# Mutating a minibinder against a DUF3806 domain-containing protein

The target is a DUF3806 domain-containing protein from Thiomonas.

Target sequence: MRLFHLEPSDTQQLAQWLQQADALVLAQGGGDVLSGTLQDLPILQNLIAQHPAAPTPEQLHAVSAALGRVLLHEQAGSEWAIVQGVHQRGYAIRRMGTLHWVSPEGALRSHLHGGARLDLRQLFASLCERLNPPAMAA

Starting binder sequence: SFAIKLIFEDGNTVIIEVDDDLQAILENDSYSDDEKLEAIKDYLVINYAAEVDENGVVYFDGKGNGKHKIVRIRLLKQ

The predicted pose of the binder on its target:
Amino acid sequence: MRLFHLEPSDTQQLAQWLQQADALVLAQGGGDVLSGTLQDLPILQNLIAQHPAAPTPEQLHAVSAALGRVLLHEQAGSEWAIVQGVHQRGYAIRRMGTLHWVSPEGALRSHLHGGARLDLRQLFASLCERLNPPAMAA
Amino acid sequence: SFAIKLIFEDGNTVIIEVDDDLQAILENDSYSDDEKLEAIKDYLVINYAAEVDENGVVYFDGKGNGKHKIVRIRLLKQ
């Protein structure tokens, strides 16, 4: 796996997905607004929980982008990046100056596919730990 | 088209749908079985947050209660 900077089209795609996340939250009618902070986690959790069927690709992209925004807010020195394998490409949050990265979409998709009840706070904590693994003696 | 059957150490199984890019690799007989397996692992890492250890063993955290060891991967033709 290799990490790359975003191209302008990637930045635009993430912005569109964030706009979709804002729109999905407003459509719920409960008066919630995404702020890009930890306060978003219960809002995003409710958004997914109100749809017992599997989320659409659009919903998954939107929630994943919003989750990534919260990660950036909480993790100083992190940024969006492209993770690329031989034939696979995805959006990741990386810790600058390291090889540590997480895929918010990949983590969310895996959790939902397993049929477990979503606990977004727990998922977010696990992403933070993967982005900042404990220092280990060599 | 293909799907991927993941068989876990405890005997549980999960079926993963493939995207168009992975489908094209799996259909192409110019790729070796080893090359196809590496493409599957990359797909799981990027799209499902799977982890691959130093021995090439894949772990899948689909239940939120820890990572589950995949002991076998099978291709399903649909």

All structures here are computed, so read every effect on binding as a prediction, not a measurement.

## 1. Ile25→Leu

Ile25→Leu, in the binder's first helix, is predicted to be tolerated, performing much like the starting design. Both side chains rest against the target's His87. Leucine has the same size and nonpolar character as isoleucine, and moving the branch point seems to matter little here. The starting design remains the reference, the best design so far and the one on which the next variant is built.

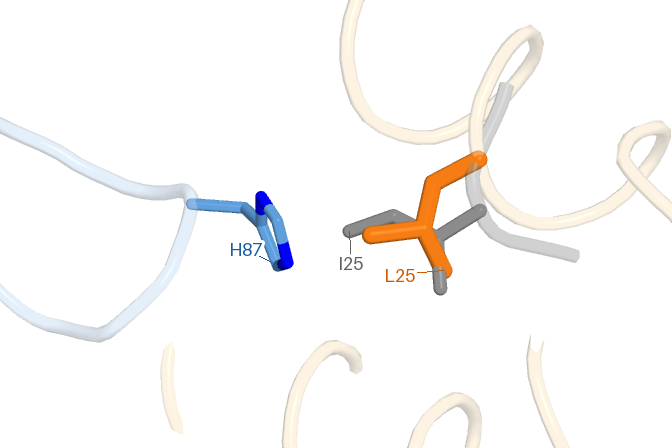
Ile25→Leu is shown beside target His87, with the old side chain in gray, the new one in orange and the target in blue. Each close-up shows one of several predicted models, with close polar atoms joined by dashes; the discussion ignores those that don't recur across predictions.

## 2. Tyr48→Gln

In the second helix, Tyr48→Gln is predicted to be severely damaging. The tyrosine lies against target Arg109, Ser110 and His113, and its backbone forms a hydrogen bond with Ser110. The glutamine variant cannot be placed reliably on the target, so its contacts are unknown. A narrow, flexible amide is probably a poor substitute for the broad aromatic surface that covers this target helix. The reference keeps Tyr48.

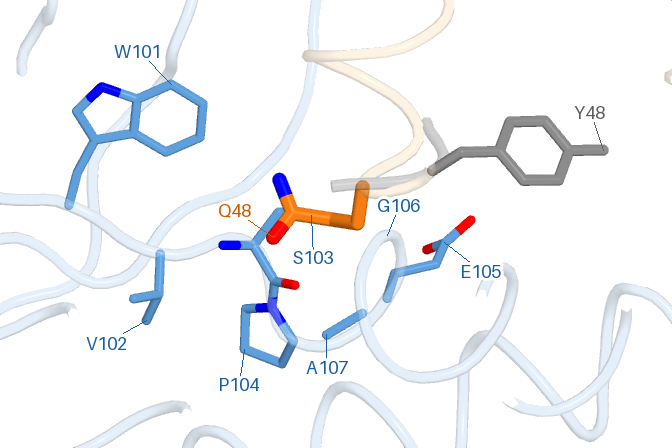
The Tyr48→Gln variant is laid onto the reference's pose, near target residues Trp101 through Ala107.

## 3. Tyr43→Phe

The prediction for Tyr43→Phe, also in the second helix, is neutral. The mutation removes the hydroxyl group but preserves the ring, which still meets target Gln88. This suggests that the ring alone is enough for the contact. With nothing gained, Tyr43 stays.

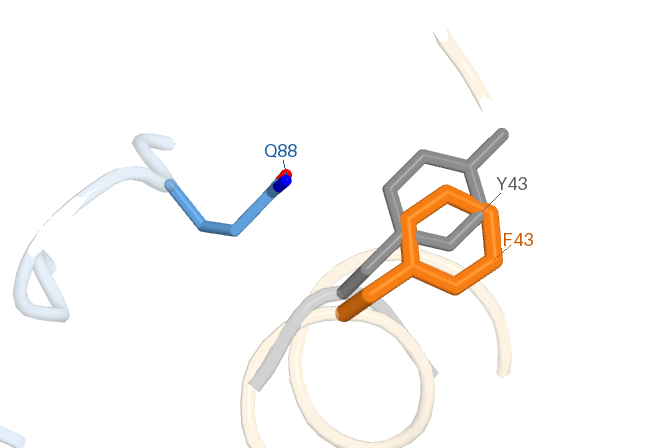
Tyr43→Phe is shown with target Gln88.

## 4. Phe60→Ser

Phe60→Ser, in a binder loop, is predicted to be tolerated, with no appreciable change. Phenylalanine only grazes target Ser110, and so does serine. Exchanging a large aromatic group for a small polar one is chemically drastic, but there appears to be little interaction to lose at this position. The reference is unchanged.

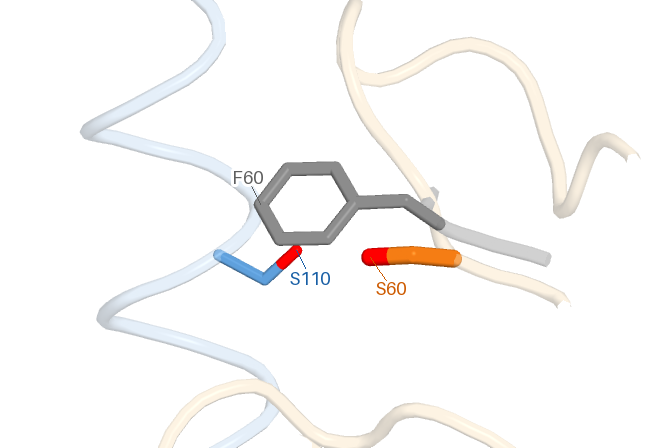
Phe60→Ser appears alongside target Ser110.

## 5. Asp42→Glu

Asp42→Glu, in the second helix, is predicted to be advantageous. Aspartate contacts only the target's Met1. Glutamate keeps that contact, extends along target Gly85, Val86 and Gln88, and forms hydrogen bonds with the backbone of Val86, His87 and Gln88.

The charge is the same, so the benefit probably comes from reach. An extra methylene group lets the side chain settle against this target loop, where a carboxylate can also accept hydrogen bonds from backbone NH groups. This variant becomes the reference.

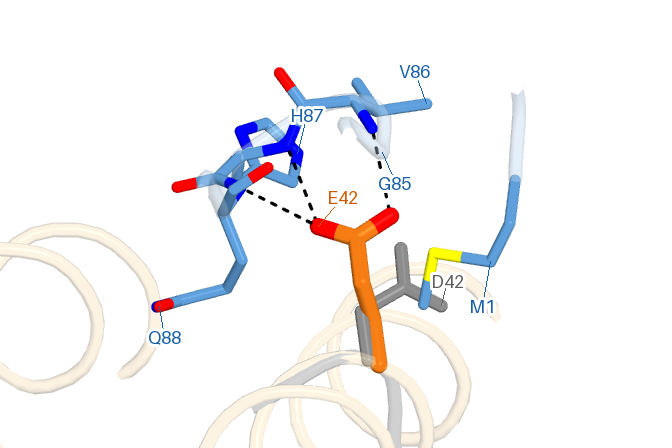
Asp42→Glu is shown with target Met1, Gly85, Val86, His87 and Gln88.

## 6. Tyr43→Phe

Repeated with Glu42 now next door, Tyr43→Phe is again predicted to be neutral. Either ring sits against target Gln88. A mutation can behave differently once its neighbor changes, but the hydroxyl still looks dispensable in this setting. The reference retains tyrosine.

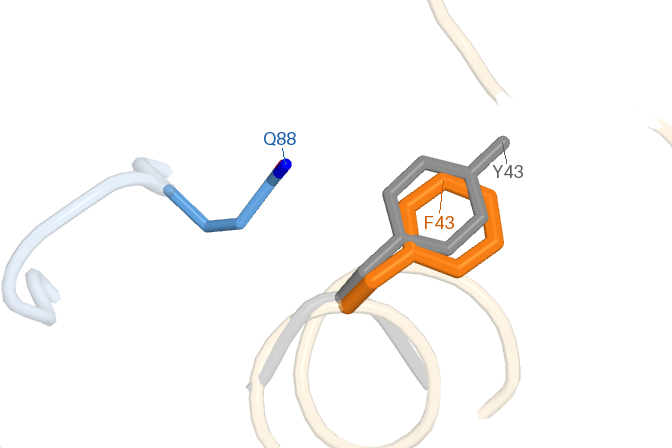
Tyr43→Phe is drawn next to target Gln88.

## 7. Asn47→Gln

Lengthening an amide side chain in the second helix, Asn47→Gln, is advantageous in the prediction. Both residues form a hydrogen bond with target Gln88 and, through their own backbone, with target Arg109. Glutamine also reaches the backbone of target Arg89, while binder Tyr48 loses its backbone hydrogen bond to target Ser110.

The longer side chain seems to position its amide better against the target, enough to outweigh that loss. Gln47 joins Glu42 in the reference.

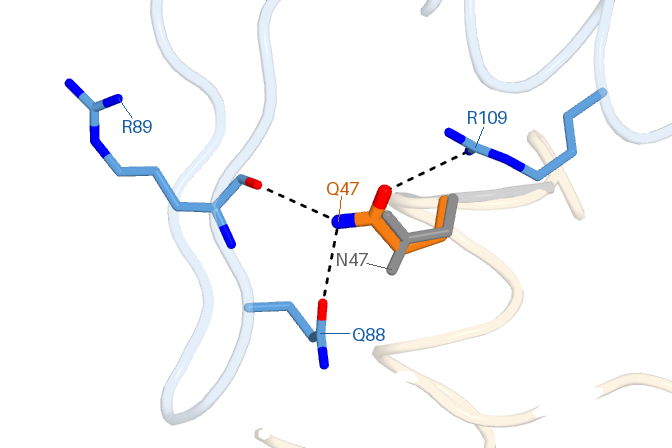
Asn47→Gln is shown among target Gln88, Arg89 and Arg109.

## 8. Glu42→Asn

Glu42→Asn is predicted to be highly damaging. Asparagine still touches target Met1 and Gly85, but gives up the packing against Val86 and Gln88 and the hydrogen bonds to the loop backbone. The effects spread: binder Ile46 loses contact with target Arg89, and binder Gln47 loses its hydrogen bond to Gln88. Binder Tyr31 trades packing for a hydrogen bond at target His87, and Ile46 gains a backbone hydrogen bond to target Ser103.

Like aspartate, asparagine appears too short to cover the loop, and the new bonds do not compensate. Glu42 is kept.

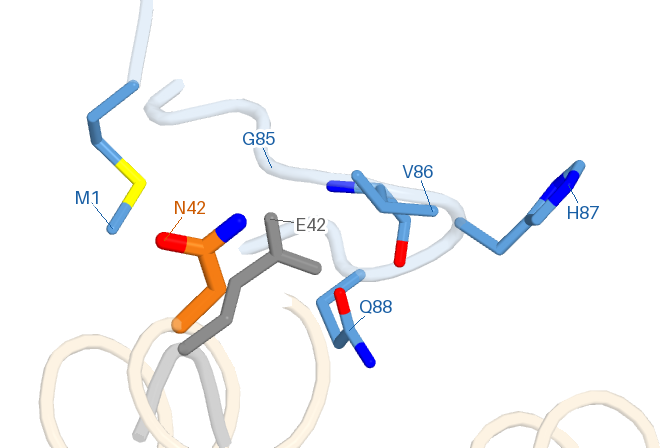
Glu42→Asn is shown with target Met1 and residues Gly85 through Gln88.

## 9. Gln47→Met

A damaging effect is predicted for Gln47→Met. The hydrogen bond from the binder backbone to target Arg109 survives, but the side-chain bonds to target Gln88 and the Arg89 backbone disappear. Binder Ile46 also loses contact with Arg89. Methionine has roughly glutamine's length without its amide, which suggests that this position needs hydrogen-bonding ability as well as reach. Gln47 remains in the reference.

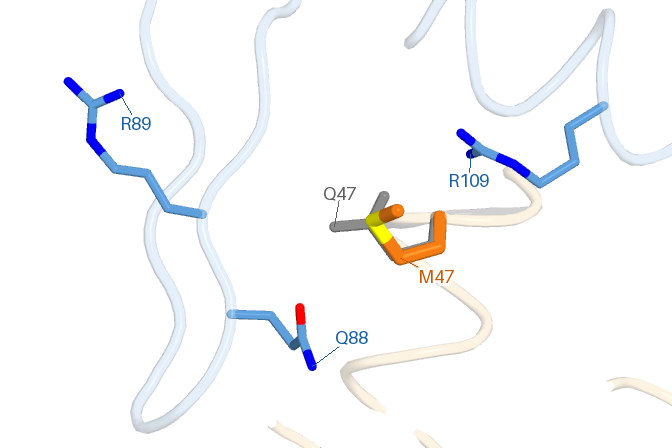
Gln47→Met appears with target Gln88, Arg89 and Arg109.

## 10. Ala50→Gln

Ala50→Gln, in the loop after the second helix, is predicted to be damaging. Alanine has only a marginal contact with target Arg130. Glutamine forms a hydrogen bond with target Ser110, but the backbone of binder Asp61 loses its own bond to that serine.

The new side chain may simply displace an existing partner while paying the cost of holding a flexible group still. A new hydrogen bond has to be weighed against whatever it replaces. Ala50 stays.

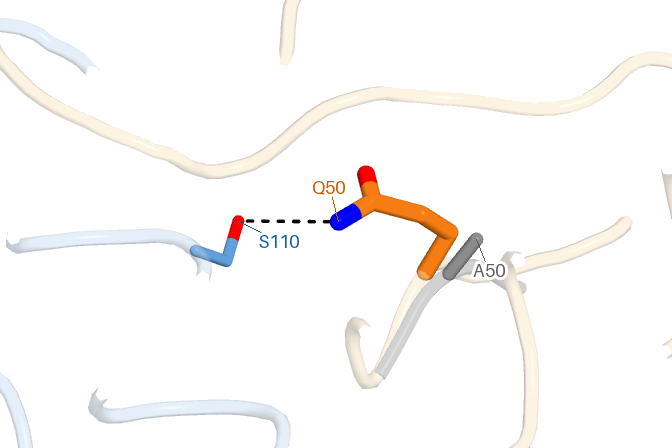
Ala50→Gln is drawn beside target Ser110.

## 11. Ile46→Gln

The second-helix mutation Ile46→Gln is predicted to be severely damaging. Isoleucine nestles among target Met1, Val83, Gln88 and Arg89. Glutamine keeps Gln88 and Arg89 and adds Gly90, but leaves the hydrophobic Met1 and Val83. Binder Gln47 also loses its hydrogen bond to the Arg89 backbone, although binder Ala39 picks up a contact with target His87.

The likely explanation is that a polar amide cannot replace isoleucine against this nonpolar patch. The reference keeps Ile46.

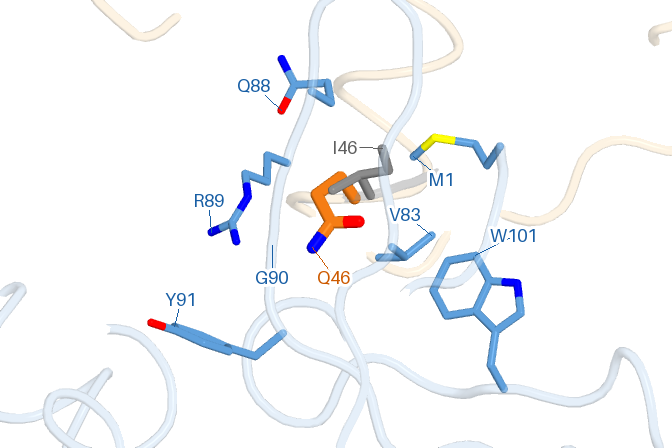
Ile46→Gln is shown with target Met1, Val83, Gln88 through Tyr91, and Trp101.

## 12. Glu42→Ile

Glu42→Ile is predicted to be tolerated, about level with the reference. Isoleucine cannot make glutamate's side-chain hydrogen bonds, yet it preserves the packing against target Met1, Gly85, Val86 and Gln88. Elsewhere, binder Ile46 gains contact with target Gln84, and binder Tyr31 parts from target His87. The backbone hydrogen bonds from binder Ala49 to target Arg130 and from binder Gly64 to target Gln122 are lost.

Set beside asparagine, this result suggests that covering the loop matters more than carrying a charge, and that close nonpolar contact can stand in for hydrogen bonds. As there is no gain, Glu42 stays.

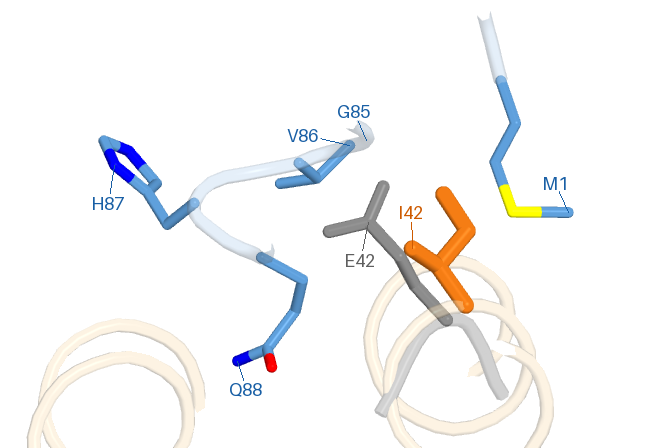
Glu42→Ile appears with target Met1, Gly85, Val86, His87 and Gln88.

## 13. Ile25→Val

In the first helix, Ile25→Val is predicted to be advantageous. Valine is one carbon smaller and leans on target His87 as isoleucine does. The only other change is the loss of the backbone hydrogen bond from binder Gly64 to target Gln122, so the contacts do not explain the improvement. Val25 is carried forward with Glu42 and Gln47.

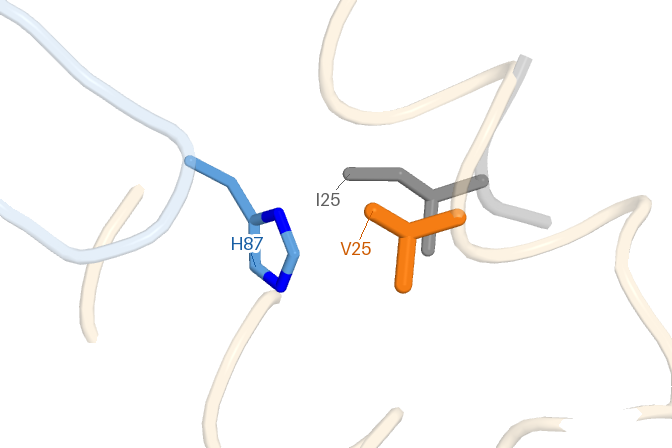
Ile25→Val is shown next to target His87.

## 14. Glu42→Leu

For Glu42→Leu, the predicted effect is strongly damaging. Leucine touches only target Met1, giving up glutamate's packing against Gly85, Val86 and Gln88 and its hydrogen bonds to the loop backbone. At target Ser110, a backbone hydrogen bond from binder Tyr48 appears as another from binder Gly62 disappears.

Leucine and isoleucine are isomers, yet only isoleucine stays against the loop. Shape therefore seems to matter more than hydrophobicity alone, though the two variants are built on references that differ at binder position 25. Glu42 is retained.

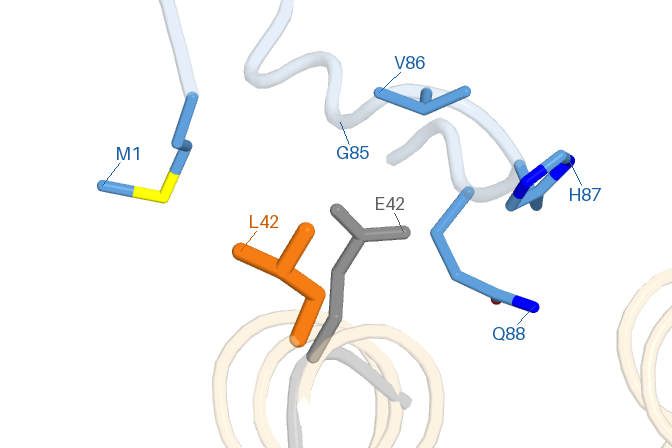
Glu42→Leu is drawn with target Met1 and residues Gly85 through Gln88.

## 15. Ala49→Ile

Ala49→Ile, just past the second helix, is predicted to be severely damaging. In the reference, this loop alanine fits against Gly106 and Ala107 of a target helix, and its backbone forms a hydrogen bond with target Arg130. Modeling gives no trustworthy bound arrangement for the variant.

Small residues facing each other allow two backbones to approach closely, and a bulky, branched side chain probably has no room between them. The reference keeps Ala49.

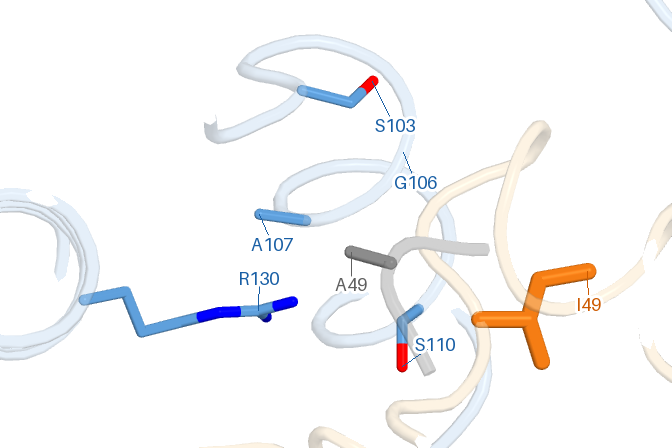
The Ala49→Ile variant is laid onto the reference's pose, with target Ser103, Gly106, Ala107, Ser110 and Arg130.

## 16. Asp19→Asn

The loop mutation Asp19→Asn is predicted to be advantageous. Both residues form a hydrogen bond with target Gln88, so the contacts alone do not account for the difference. Asparagine is uncharged and can donate as well as accept hydrogen bonds, which may suit a glutamine partner or lower the cost of shedding water. The variant carrying Asn19 becomes the reference.

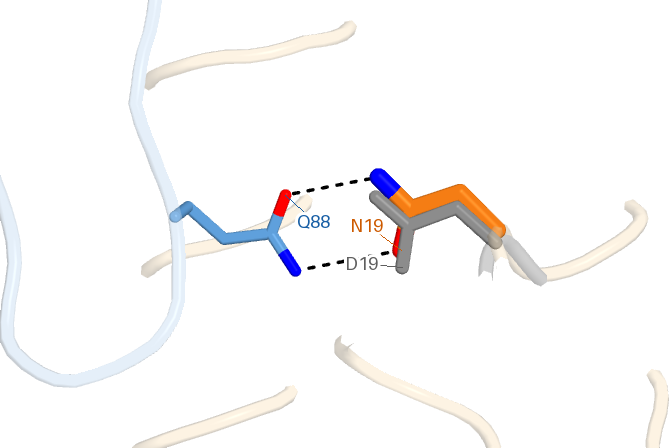
Asp19→Asn is shown beside target Gln88.

## 17. Glu51→Ala

Glu51→Ala, in the third strand, is predicted to be tolerated, with essentially no net effect. Glutamate lies against target Arg130 and forms a salt bridge with it, whereas alanine scarcely reaches it. Binder Phe60 meanwhile gains contact with target Ser110.

That contact may compensate, or the salt bridge may contribute little, as is common when water competes for both charges. Glu51 remains in the reference.

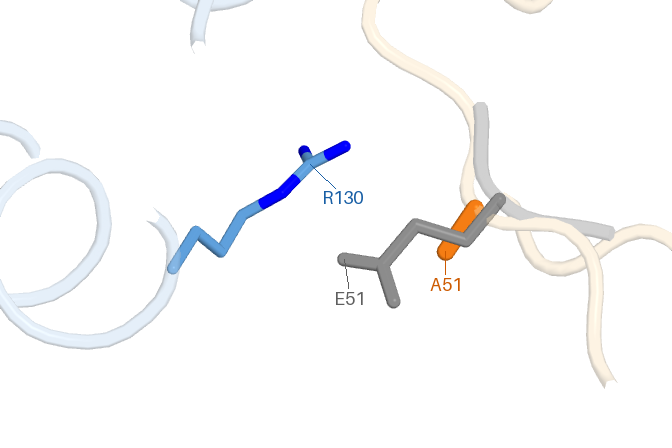
Glu51→Ala appears with target Arg130.

## 18. Ile15→Asn

A neutral outcome is predicted for Ile15→Asn, in the second strand. This position forms a hydrogen bond with target His113 through its backbone, and asparagine preserves it. An interaction made by the main chain can survive a large change in side-chain chemistry, which probably explains the tolerance. The reference is unchanged.

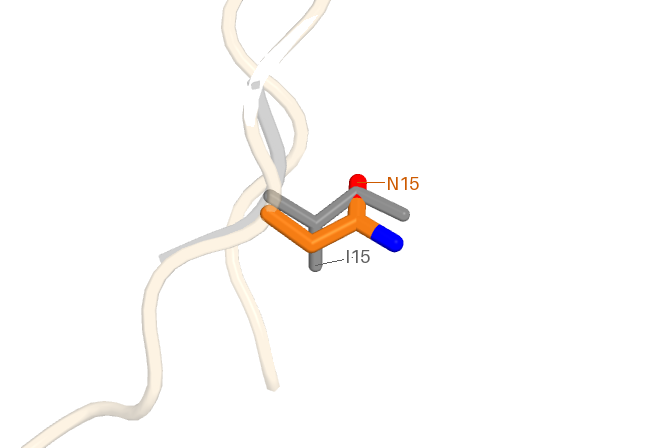
Ile15→Asn is shown in close-up, with no target residue near enough to draw.

## The resulting design

The best design overall carries Asp19→Asn/Ile25→Val/Asp42→Glu/Asn47→Gln. It is predicted to be far better than the starting binder, and its interface is modeled with confidence.

Final binder sequence: SFAIKLIFEDGNTVIIEVNDDLQAVLENDSYSDDEKLEAIKEYLVIQYAAEVDENGVVYFDGKGNGKHKIVRIRLLKQ

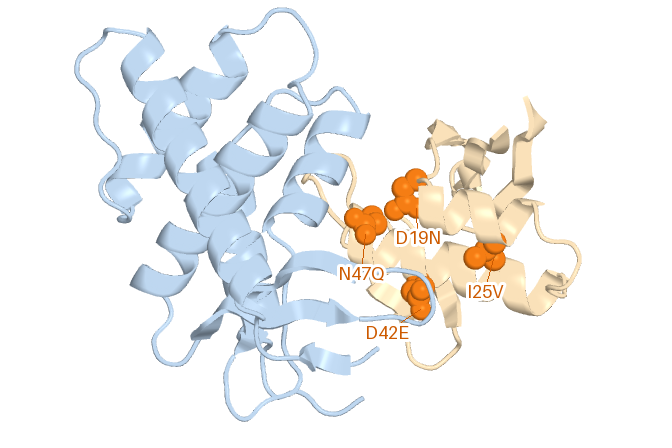
The whole final complex shows the target in pale blue and the binder in pale orange, with side chains that differ from the start as orange spheres.

## What this target wants from a binder

The predictions favor an interface carried by the binder's second helix and the loop that follows it. Position 42 needs a side chain that fits along the target loop from Gly85 to Gln88. Glutamate does this with hydrogen bonds, and isoleucine does about as well through packing. Position 46 favors hydrophobic isoleucine against target Met1 and Val83, while position 47 favors glutamine, whose amide reaches both target Gln88 and the Arg89 backbone. Tyrosine at 48 covers target Arg109, Ser110 and His113, and a small alanine at 49 suits the close approach to target Gly106 and Ala107.

Around this center, the models prefer valine at binder position 25 and asparagine at 19, for less certain reasons. They are largely indifferent to losing the hydroxyl of binder Tyr43, the ring of Phe60 or the salt bridge of Glu51, and to asparagine in place of Ile15.

The predictions argue against aspartate, asparagine or leucine at binder position 42, all of which leave much of the target loop uncovered. They also disfavor glutamine in place of the packing residues at 46 and 48, loss of the amide at 47, added bulk at 49, and a glutamine at 50 that may compete for an existing hydrogen bond.